Minibinder design against a YqcC-like protein

The binder covers a largely nonpolar surface of a YqcC-like domain-containing protein from Enterobacterales, formed by two proline-containing loops and neighbouring helices, with charged residues around the edge. Every structure and binding outcome here is computed, not measured.

Target sequence: MTLHQQVRQRLFDIEQAMRDAEIWQPQPPARAAFDSVEPFCIDTMEAQQWLQWILLPRMHALLDRDAPLPQRFALTPYFEEALPEAQALLQQLRQLDSLLGGEAHD

Starting binder sequence: MARLSSRERRAARLRRIFGGSDEDERRFRERAERLEREGKISSRLARALIKSFRAYVEFRRALAAAA

Structure prediction before any mutation:
């Protein structure tokens, strides 16, 4: 499997884990929430909202364009504190971090 | 190749957006500490945010390069 194929699969597994944990939302936050200047929109979005409405769609778009993916990825520290009870989701995020994390296969 | 030329232009744009990495990291640390002082996030969440800051920056950088 290519890196892009592995990342695509991981994004789908993240979505499924969010649905299984009942934190997947049917409607996005208000438009103003997306104008946040803080990291992870931490002042306007819950962690699961940033994941669902920003990370996942943007990562899928990078894959659709065959664009370079982010490097040195370490999302799990933030999500472990923000969503400590969502352990299945956290396992998927750790795997995504491992694929993109700076211990580069380059 | 057109891809290499486009990559060079995106790289220049990315450098303008994110500047030097140490200064970007310091700015985000100050933001996390401000949110903590204002009571908007816990001390543990502020530290966790700082640990994940690099991932946030690299994500934004990849988006800008693809735009």
């Amino acid at each position: 499997m290519t890196l892009h194929q592995q990342v695509r699969q991981r994004l789908f597994d993240i979505e499924q884990a969010m649905r299984d944990a009942e934190i997947w939302q049917p409607q996005p936050p208000a438009r103003a929430a997306f104008d946040s200047v803080e990291p992870f929109c931490i002042d306007t979005m819950e962690a699961q909202q940033w994941l669902q409405w920003i990370l996942l769609p943007r990562m899928h778009a990078l894959l659709d364009r065959d664009a370079p993916l982010p490097q040195r990825f370490a999302l799990t520290p933030y999500f472990e504190e923000a969503l400590p009870e969502a352990q299945a989701l956290l396992q998927q995020l750790r795997q995504l971090d491992s694929l993109l994390g700076g211990e580069a296969h380059d | 190749m057109a891809r290499l030329s486009s990559r060079e232009r995106r790289a220049a744009r990315l450098r303008r957006i994110f500047g030097g990495s140490d200064e970007d990291e310091r700015r985000f640390r100050e933001r996390a500490e401000r949110l903590e002082r204002e009571g908007k996030i816990s001390s543990r969440l502020a530290r966790a945010l700082i640990k994940s800051f690099r991932a946030y920056v690299e994500f934004r950088r990849a988006l800008a390069a693809a735009a």

The 67-residue binder makes most of its contacts through its third helix, which runs from target Glu81 past Tyr78 and Phe40 to Arg65. Its second helix meets the target loop around Pro39. Each round edits the template, meaning the best binder so far, initially the starting design.

Round 1. Predicted affinity for the variant with arginine 54 to glutamine, phenylalanine 59 to methionine and leucine 63 to methionine goes down sharply. No reliable pose emerges. In the template, Phe59 lies against target Trp50, Ile54, Leu55, Arg58 and Met59, and binder Leu63 against target Arg58 and Leu62. Flexible methionines may fill this patch less well.

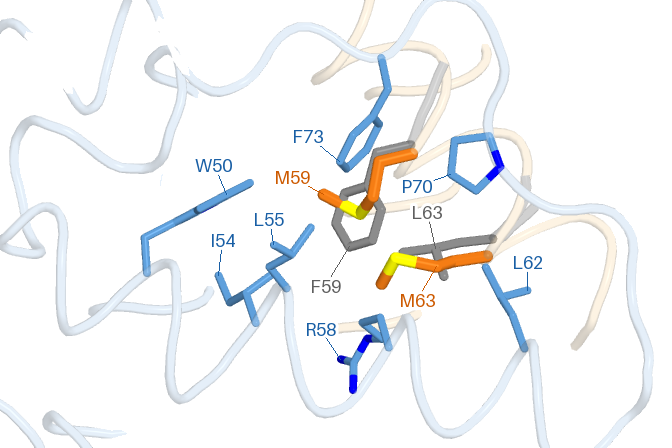
Phenylalanine 59 and leucine 63 to methionine, with old side chains gray, new ones orange, and target residues including Trp50, Arg58 and Leu62 blue. Each close-up shows one of several predicted models, with close polar atoms joined by dashes; some don't hold up in repeat predictions, and the text doesn't count them.

Round 2. Alanine 2 to proline, phenylalanine 28 to tyrosine, alanine 32 to methionine — predicted call: better. Binder Met32 reaches target Ile42, where alanine has no lasting contact. Binder Tyr28 keeps the packing on target Pro39, binder Phe53 joins it, and Pro2 stays off the interface. Fuller coverage of this loop plausibly helps. All three edits enter the template.

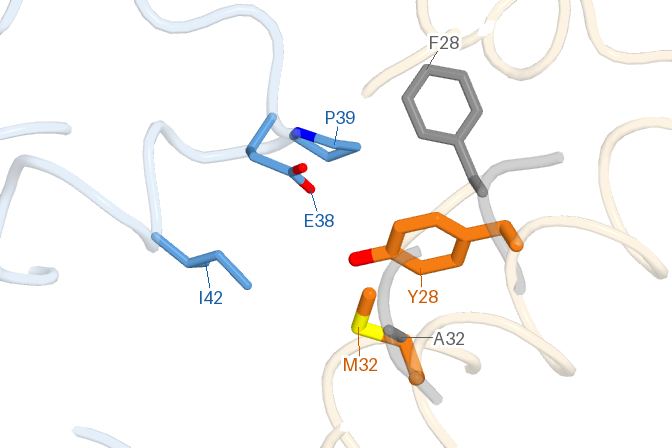
Phenylalanine 28 to tyrosine and alanine 32 to methionine, beside target Glu38, Pro39 and Ile42.

Round 3. Variant phenylalanine 18 to methionine, tyrosine 28 to leucine and serine 52 to phenylalanine on the binder; predicted affinity falls far below the template's. The binder cannot be placed with confidence. Template Ser52 hydrogen-bonds to the backbone of target Ala74, Leu75 and Tyr78. Phenylalanine is bulky and lacks a hydroxyl, making it the likeliest cause.

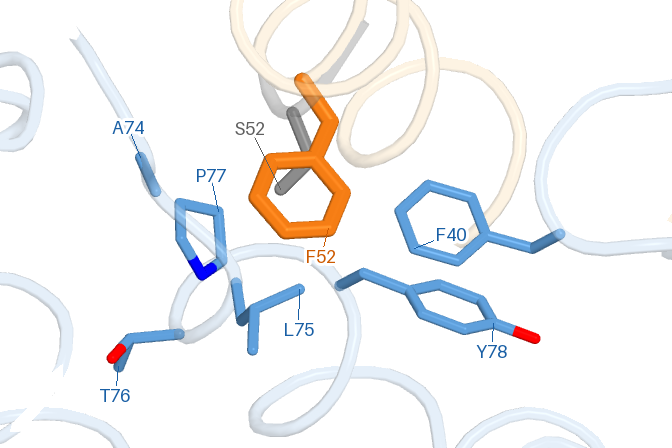
Serine 52 to phenylalanine, among target Phe40, Ala74, Leu75 and Tyr78.

Round 4. Predicted affinity for the variant with arginine 15 to phenylalanine, alanine 55 to valine and alanine 66 to serine drops steeply. Its pose is uncertain. Template Arg15 only grazes the target and Ala66 bonds through its backbone, whereas Ala55 rests against target Phe73 and Ala74. Branched valine may crowd that loop.

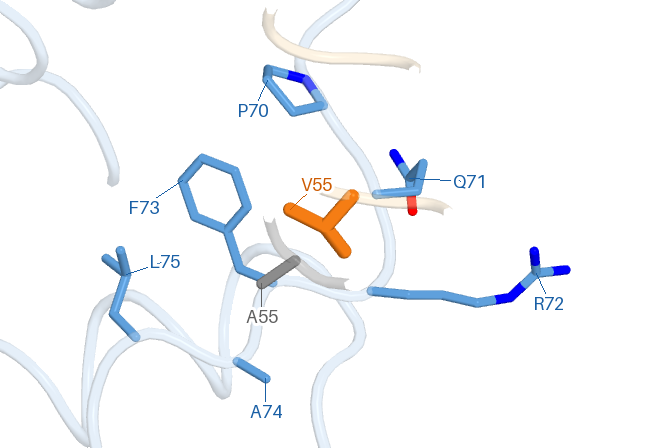
Alanine 55 to valine, beside the target stretch from Pro70 to Leu75.

Round 5. Tyrosine 28 to alanine, methionine 32 to glutamate, phenylalanine 53 to isoleucine, phenylalanine 59 to tyrosine — predicted call: far worse. There is no dependable complex to inspect. The first three edits alter side chains covering target Pro39 and Ile42, and the fourth brings a hydroxyl to the nonpolar patch around target Trp50. Either disturbance could be costly.

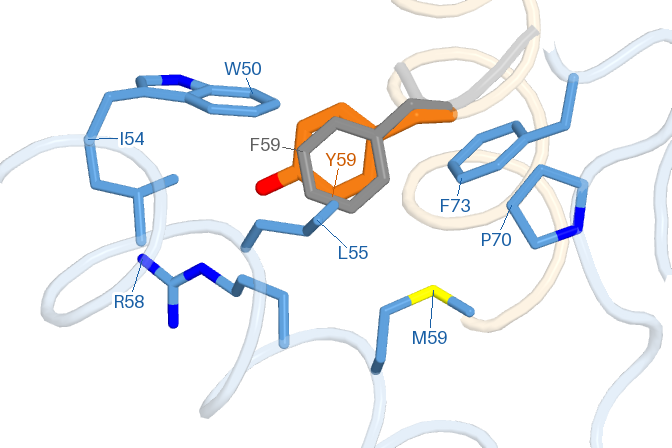
Phenylalanine 59 to tyrosine, with target Trp50, Ile54, Leu55 and Phe73.

Round 6. Variant leucine 45 to alanine, serine 52 to aspartate and alanine 62 to isoleucine on the binder; modelled affinity decreases greatly relative to the template. No convincing pose results. Alanine probably gives up binder Leu45's packing on target Tyr78 and Glu81, while aspartate would bury a charge where serine bonds to the target backbone.

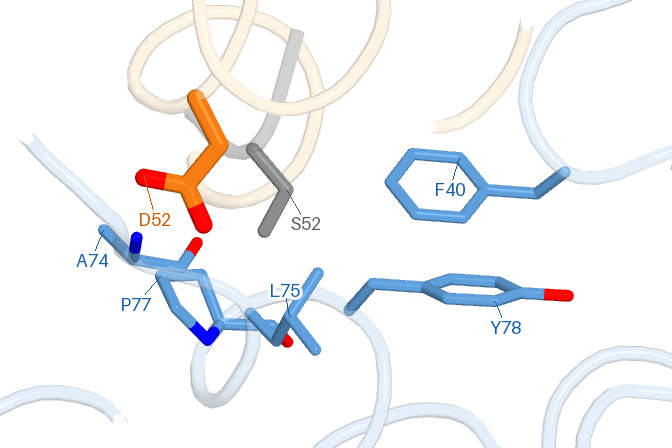
Serine 52 to aspartate near target Phe40, Ala74, Leu75 and Tyr78, with the variant laid onto the template's pose.

Round 7. Predicted affinity for the variant with arginine 44 to histidine, tyrosine 56 to arginine and glutamate 58 to valine goes far down. Its placement is unresolved. Shorter, mostly neutral histidine is unlikely to keep binder Arg44's salt bridge to target Glu81, and arginine replaces a ring lying on target Pro39 and Phe40.

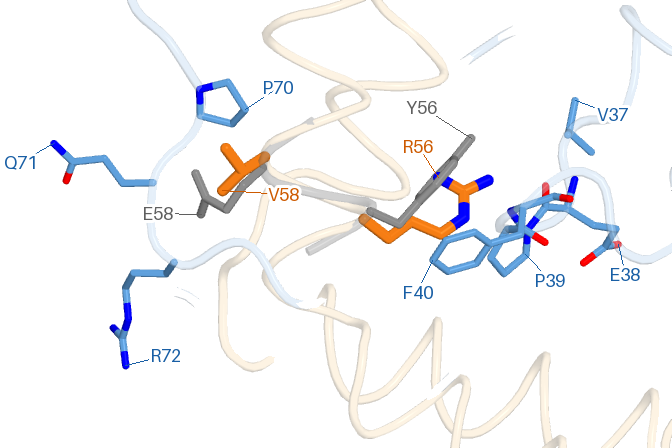
Tyrosine 56 to arginine and glutamate 58 to valine, with target Pro39, Phe40, Gln71 and Arg72.

Round 8. Arginine 31 to asparagine, alanine 55 to lysine, tyrosine 56 to tryptophan — predicted call: worse. Binder position 31 trades a salt bridge with target Glu38 for a hydrogen bond and packing. Binder Lys55 leaves target Ala74 for Arg72, and binder Trp56 leaves target Phe40 for Phe73. The binder shifts, perhaps to accommodate the bulk, gaining another salt bridge to target Glu38 but losing the one to Glu81.

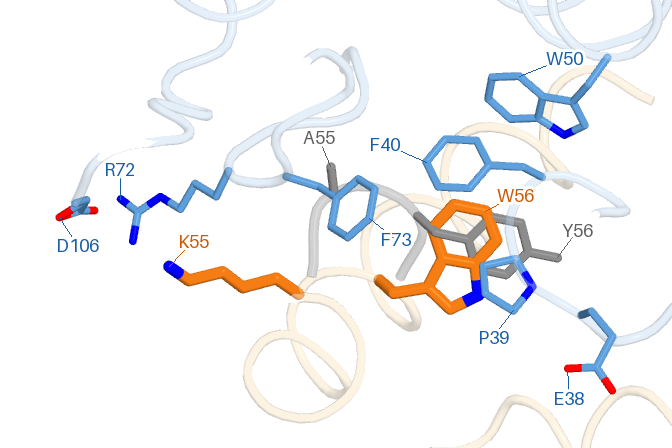
Tyrosine 56 to tryptophan and alanine 55 to lysine, near target Pro39, Phe40, Arg72 and Phe73.

Round 9. Variant serine 21 to threonine, alanine 48 to glycine, lysine 51 to arginine and alanine 65 to leucine on the binder; predicted affinity increases relative to the template. Where alanine packs against target Glu81, glycine only brushes target Pro77, Tyr78 and Glu81. Binder Arg51 retains target Pro77, and binder Leu45 gains target Ala82, so losing a methyl may let the helix settle closer. Thr21 and Leu65 make no stable target contact. All four edits carry forward.

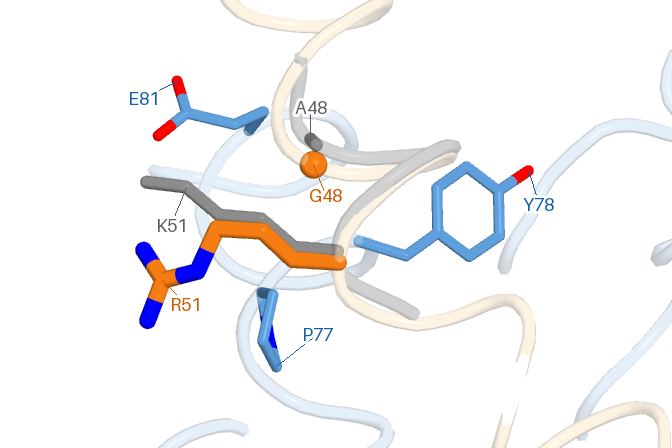
Alanine 48 to glycine and lysine 51 to arginine, facing target Pro77, Tyr78 and Glu81.

Round 10. Predicted affinity for the variant with arginine 44 to histidine, leucine 49 to valine, tyrosine 56 to tryptophan and leucine 63 to lysine falls sharply. Without a trustworthy pose, the cause stays open. The edits threaten the salt bridge to target Glu81, binder Leu49's reach to target Phe40, Ile42 and Tyr78, and charge balance near target Arg58.

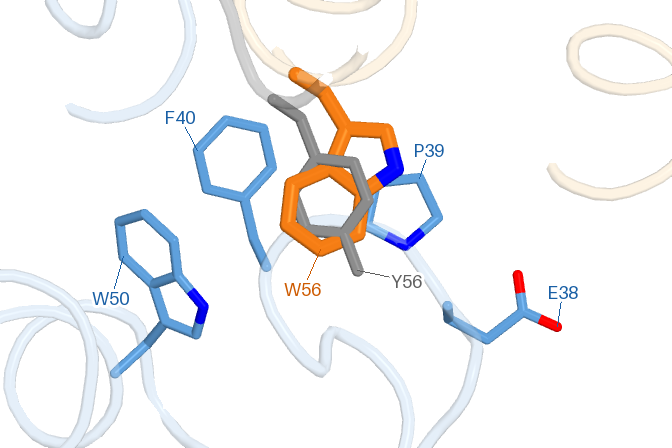
Tyrosine 56 to tryptophan, beside target Pro39, Phe40 and Trp50.

Round 11. Aspartate 22 to glutamate, tyrosine 28 to phenylalanine, tyrosine 56 to aspartate — predicted call: no clear difference. Binder Phe28 keeps target Pro39. Binder Asp56 still touches target Pro39 and Phe40 and adds a hydrogen bond to the latter's backbone. Binder Arg60 gains a bond to the backbone of target Glu38, while binder Ser52 loses its bond to target Leu75. These changes may cancel. The template stays.

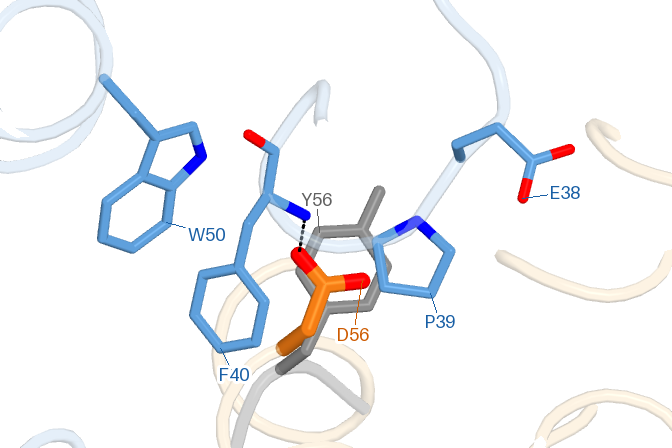
Tyrosine 56 to aspartate, beside target Glu38, Pro39 and Phe40.

Round 12. Variant glutamate 36 to alanine, phenylalanine 53 to tyrosine and arginine 54 to methionine on the binder; computed affinity rises above the template's. Binder Arg54 sits near target Arg72, so neutral methionine plausibly relieves repulsion without needing a contact of its own. Binder Tyr53 remains on target Pro39, and position 36 stays outside the interface. This variant becomes the template.

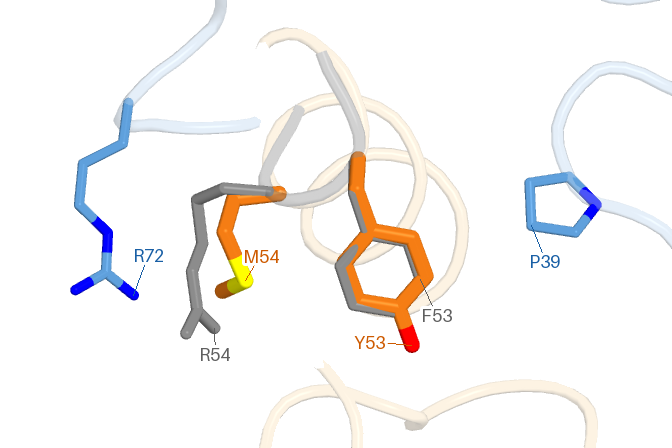
Phenylalanine 53 to tyrosine and arginine 54 to methionine, with target Pro39 and Arg72.

Round 13. Predicted affinity for the variant with glutamate 25 to glutamine, serine 42 to threonine and arginine 61 to valine goes up. None of these positions touches the target consistently, before or after. Binder Arg7 and Ser52 gain packing on target Pro68 and Tyr78 respectively, but the contacts do not explain how the edits help. All three join the template.

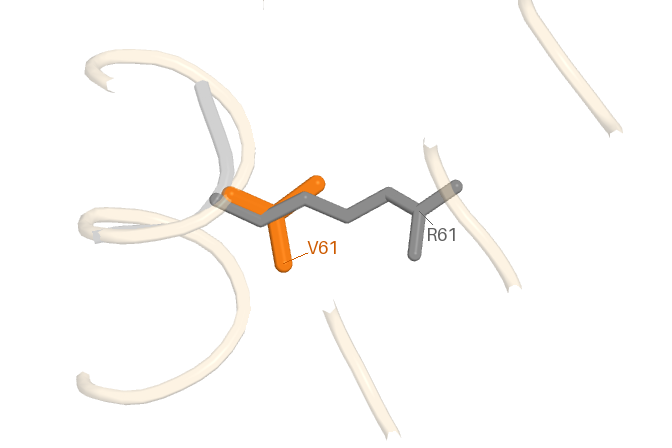
Arginine 61 to valine, with no target residue close enough to draw.

Round 14. Arginine 31 to tyrosine, glycine 48 to valine, serine 52 to phenylalanine — predicted call: far worse. The salt bridge to target Glu38 disappears. Template Gly48 by now makes a backbone-to-backbone hydrogen bond with target Tyr78, and this goes too, along with binder Ser52's bonds. Valine and phenylalanine both pack against the target, apparently without compensating.

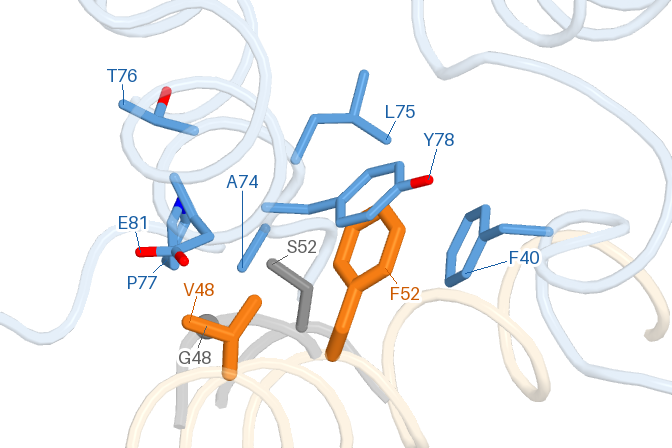
Serine 52 to phenylalanine and glycine 48 to valine, against target Phe40, Ala74, Pro77 and Tyr78.

Round 15. Variant tyrosine 28 to phenylalanine, glycine 48 to leucine and serine 52 to leucine on the binder; predicted affinity decreases steeply relative to the template. Binder Leu48 meets target Pro77 and Glu81, and binder Leu52 meets target Phe40 and Tyr78, but both positions lose their hydrogen bonds. Since binder Phe28 keeps its contact and is tolerated in round 11, the leucines are the probable cause.

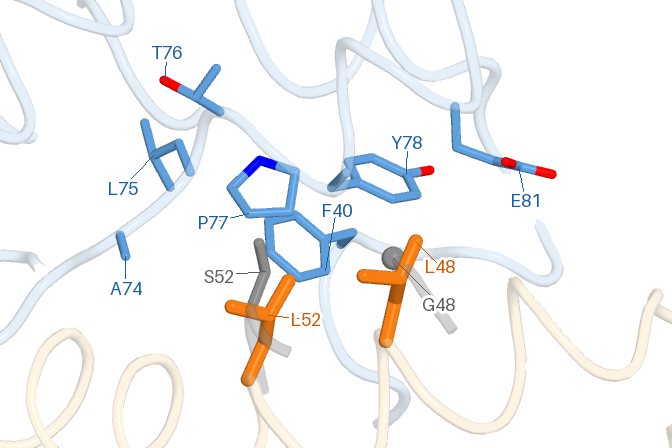
Serine 52 and glycine 48 to leucine, with target Phe40, Pro77, Tyr78 and Glu81.

Round 16. Predicted affinity for the variant with arginine 31 to methionine, glutamate 58 to aspartate and alanine 62 to leucine goes down. Neutral methionine loses the salt bridge to target Glu38, and shorter aspartate loses the template's bridge to target Arg72. Binder Leu62 extends packing from target Pro70 to Pro68 and Leu69, seemingly too little in return. Binder Gly48 also loses its backbone bond.

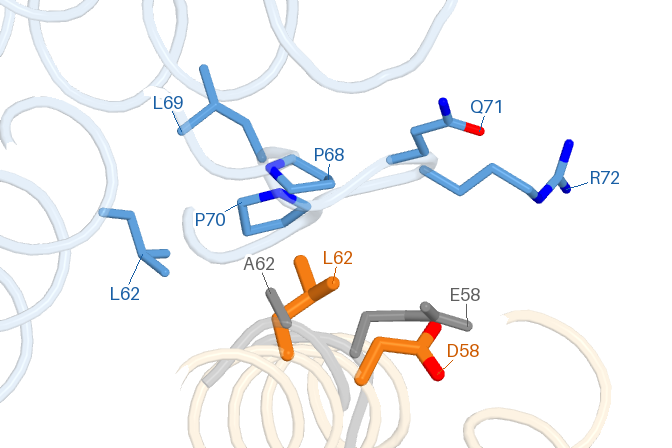
Alanine 62 to leucine and glutamate 58 to aspartate, along target Pro68 to Arg72.

Round 17. Glycine 48 to tryptophan, leucine 49 to tryptophan, alanine 62 to phenylalanine — predicted call: far worse. The rings find contacts, including target Pro77, Pro39 and Pro68 respectively, but the binder moves. The backbone bond to target Tyr78 is lost, as is binder Leu45's packing on target Ala82. The added bulk probably keeps the helix from seating.

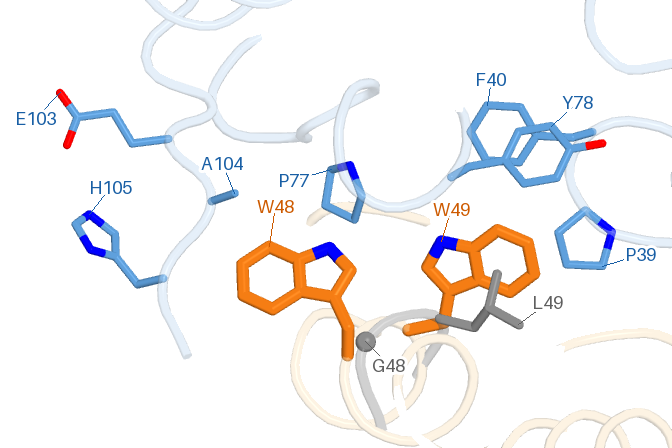
Leucine 49 and glycine 48 to tryptophan near target Phe40, Pro77, Tyr78 and Ala104, with the old binder laid onto the new pose.

Round 18. Variant leucine 45 to histidine, alanine 55 to phenylalanine, tyrosine 56 to phenylalanine and glutamate 58 to tryptophan on the binder; modelled affinity falls far below the template's. Binder His45 bonds to the backbone of target Glu81 but leaves Tyr78 and Ala82. Binder Phe55 spreads across the loop around target Phe73, and binder Phe56 keeps its packing. Losing the salt bridge to target Arg72 and binder Gly48's backbone bond may outweigh the new contacts.

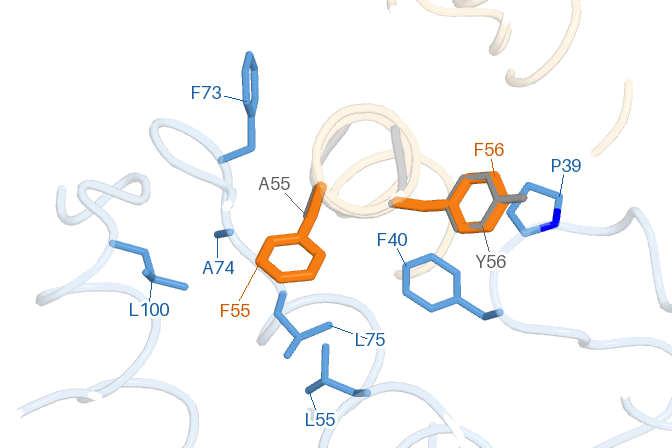
Alanine 55 and tyrosine 56 to phenylalanine, among target Pro39, Phe40, Phe73 and Leu75.

The best design is the round 13 template, which carries the edits of rounds 2, 9, 12 and 13. It has a confidently modelled interface and is predicted to bind far better than the start.

Its sequence: MPRLSSRERRAARLRRIFGGTDEDQRRYRERMERLAREGKITSRLARGLIRSYMAYVEFRVALALAA

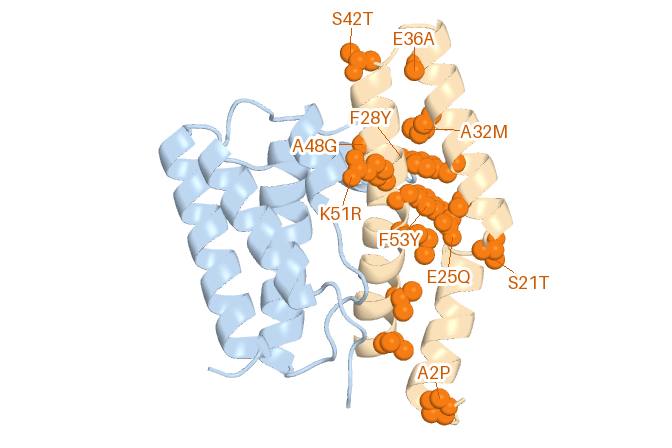
The whole final complex, with the target pale blue, the binder pale orange and side chains that differ from the start as orange spheres.

Because edits come in groups, preferences at single positions are inferences. The predictions favor a third helix seated closely against the target backbone from Ala74 to Tyr78, with binder Gly48 and Ser52 supplying hydrogen bonds and small alanines at 55 and 62. Around these, they favor nonpolar packing by binder Leu45, Leu49 and Leu63, with Phe59 on the patch around target Trp50. Aromatic rings at binder 28, 53 and 56 cover target Pro39, although aspartate at 56 is tolerated in one combination.

At the edges, the predictions favor binder Arg31, Arg44 and Glu58 opposite target Glu38, Glu81 and Arg72 respectively, and a neutral residue at binder 54. They disfavor breaking those salt bridges or enlarging the small residues, especially at binder 48 and 52, where extra packing comes at the expense of hydrogen bonds to the target backbone.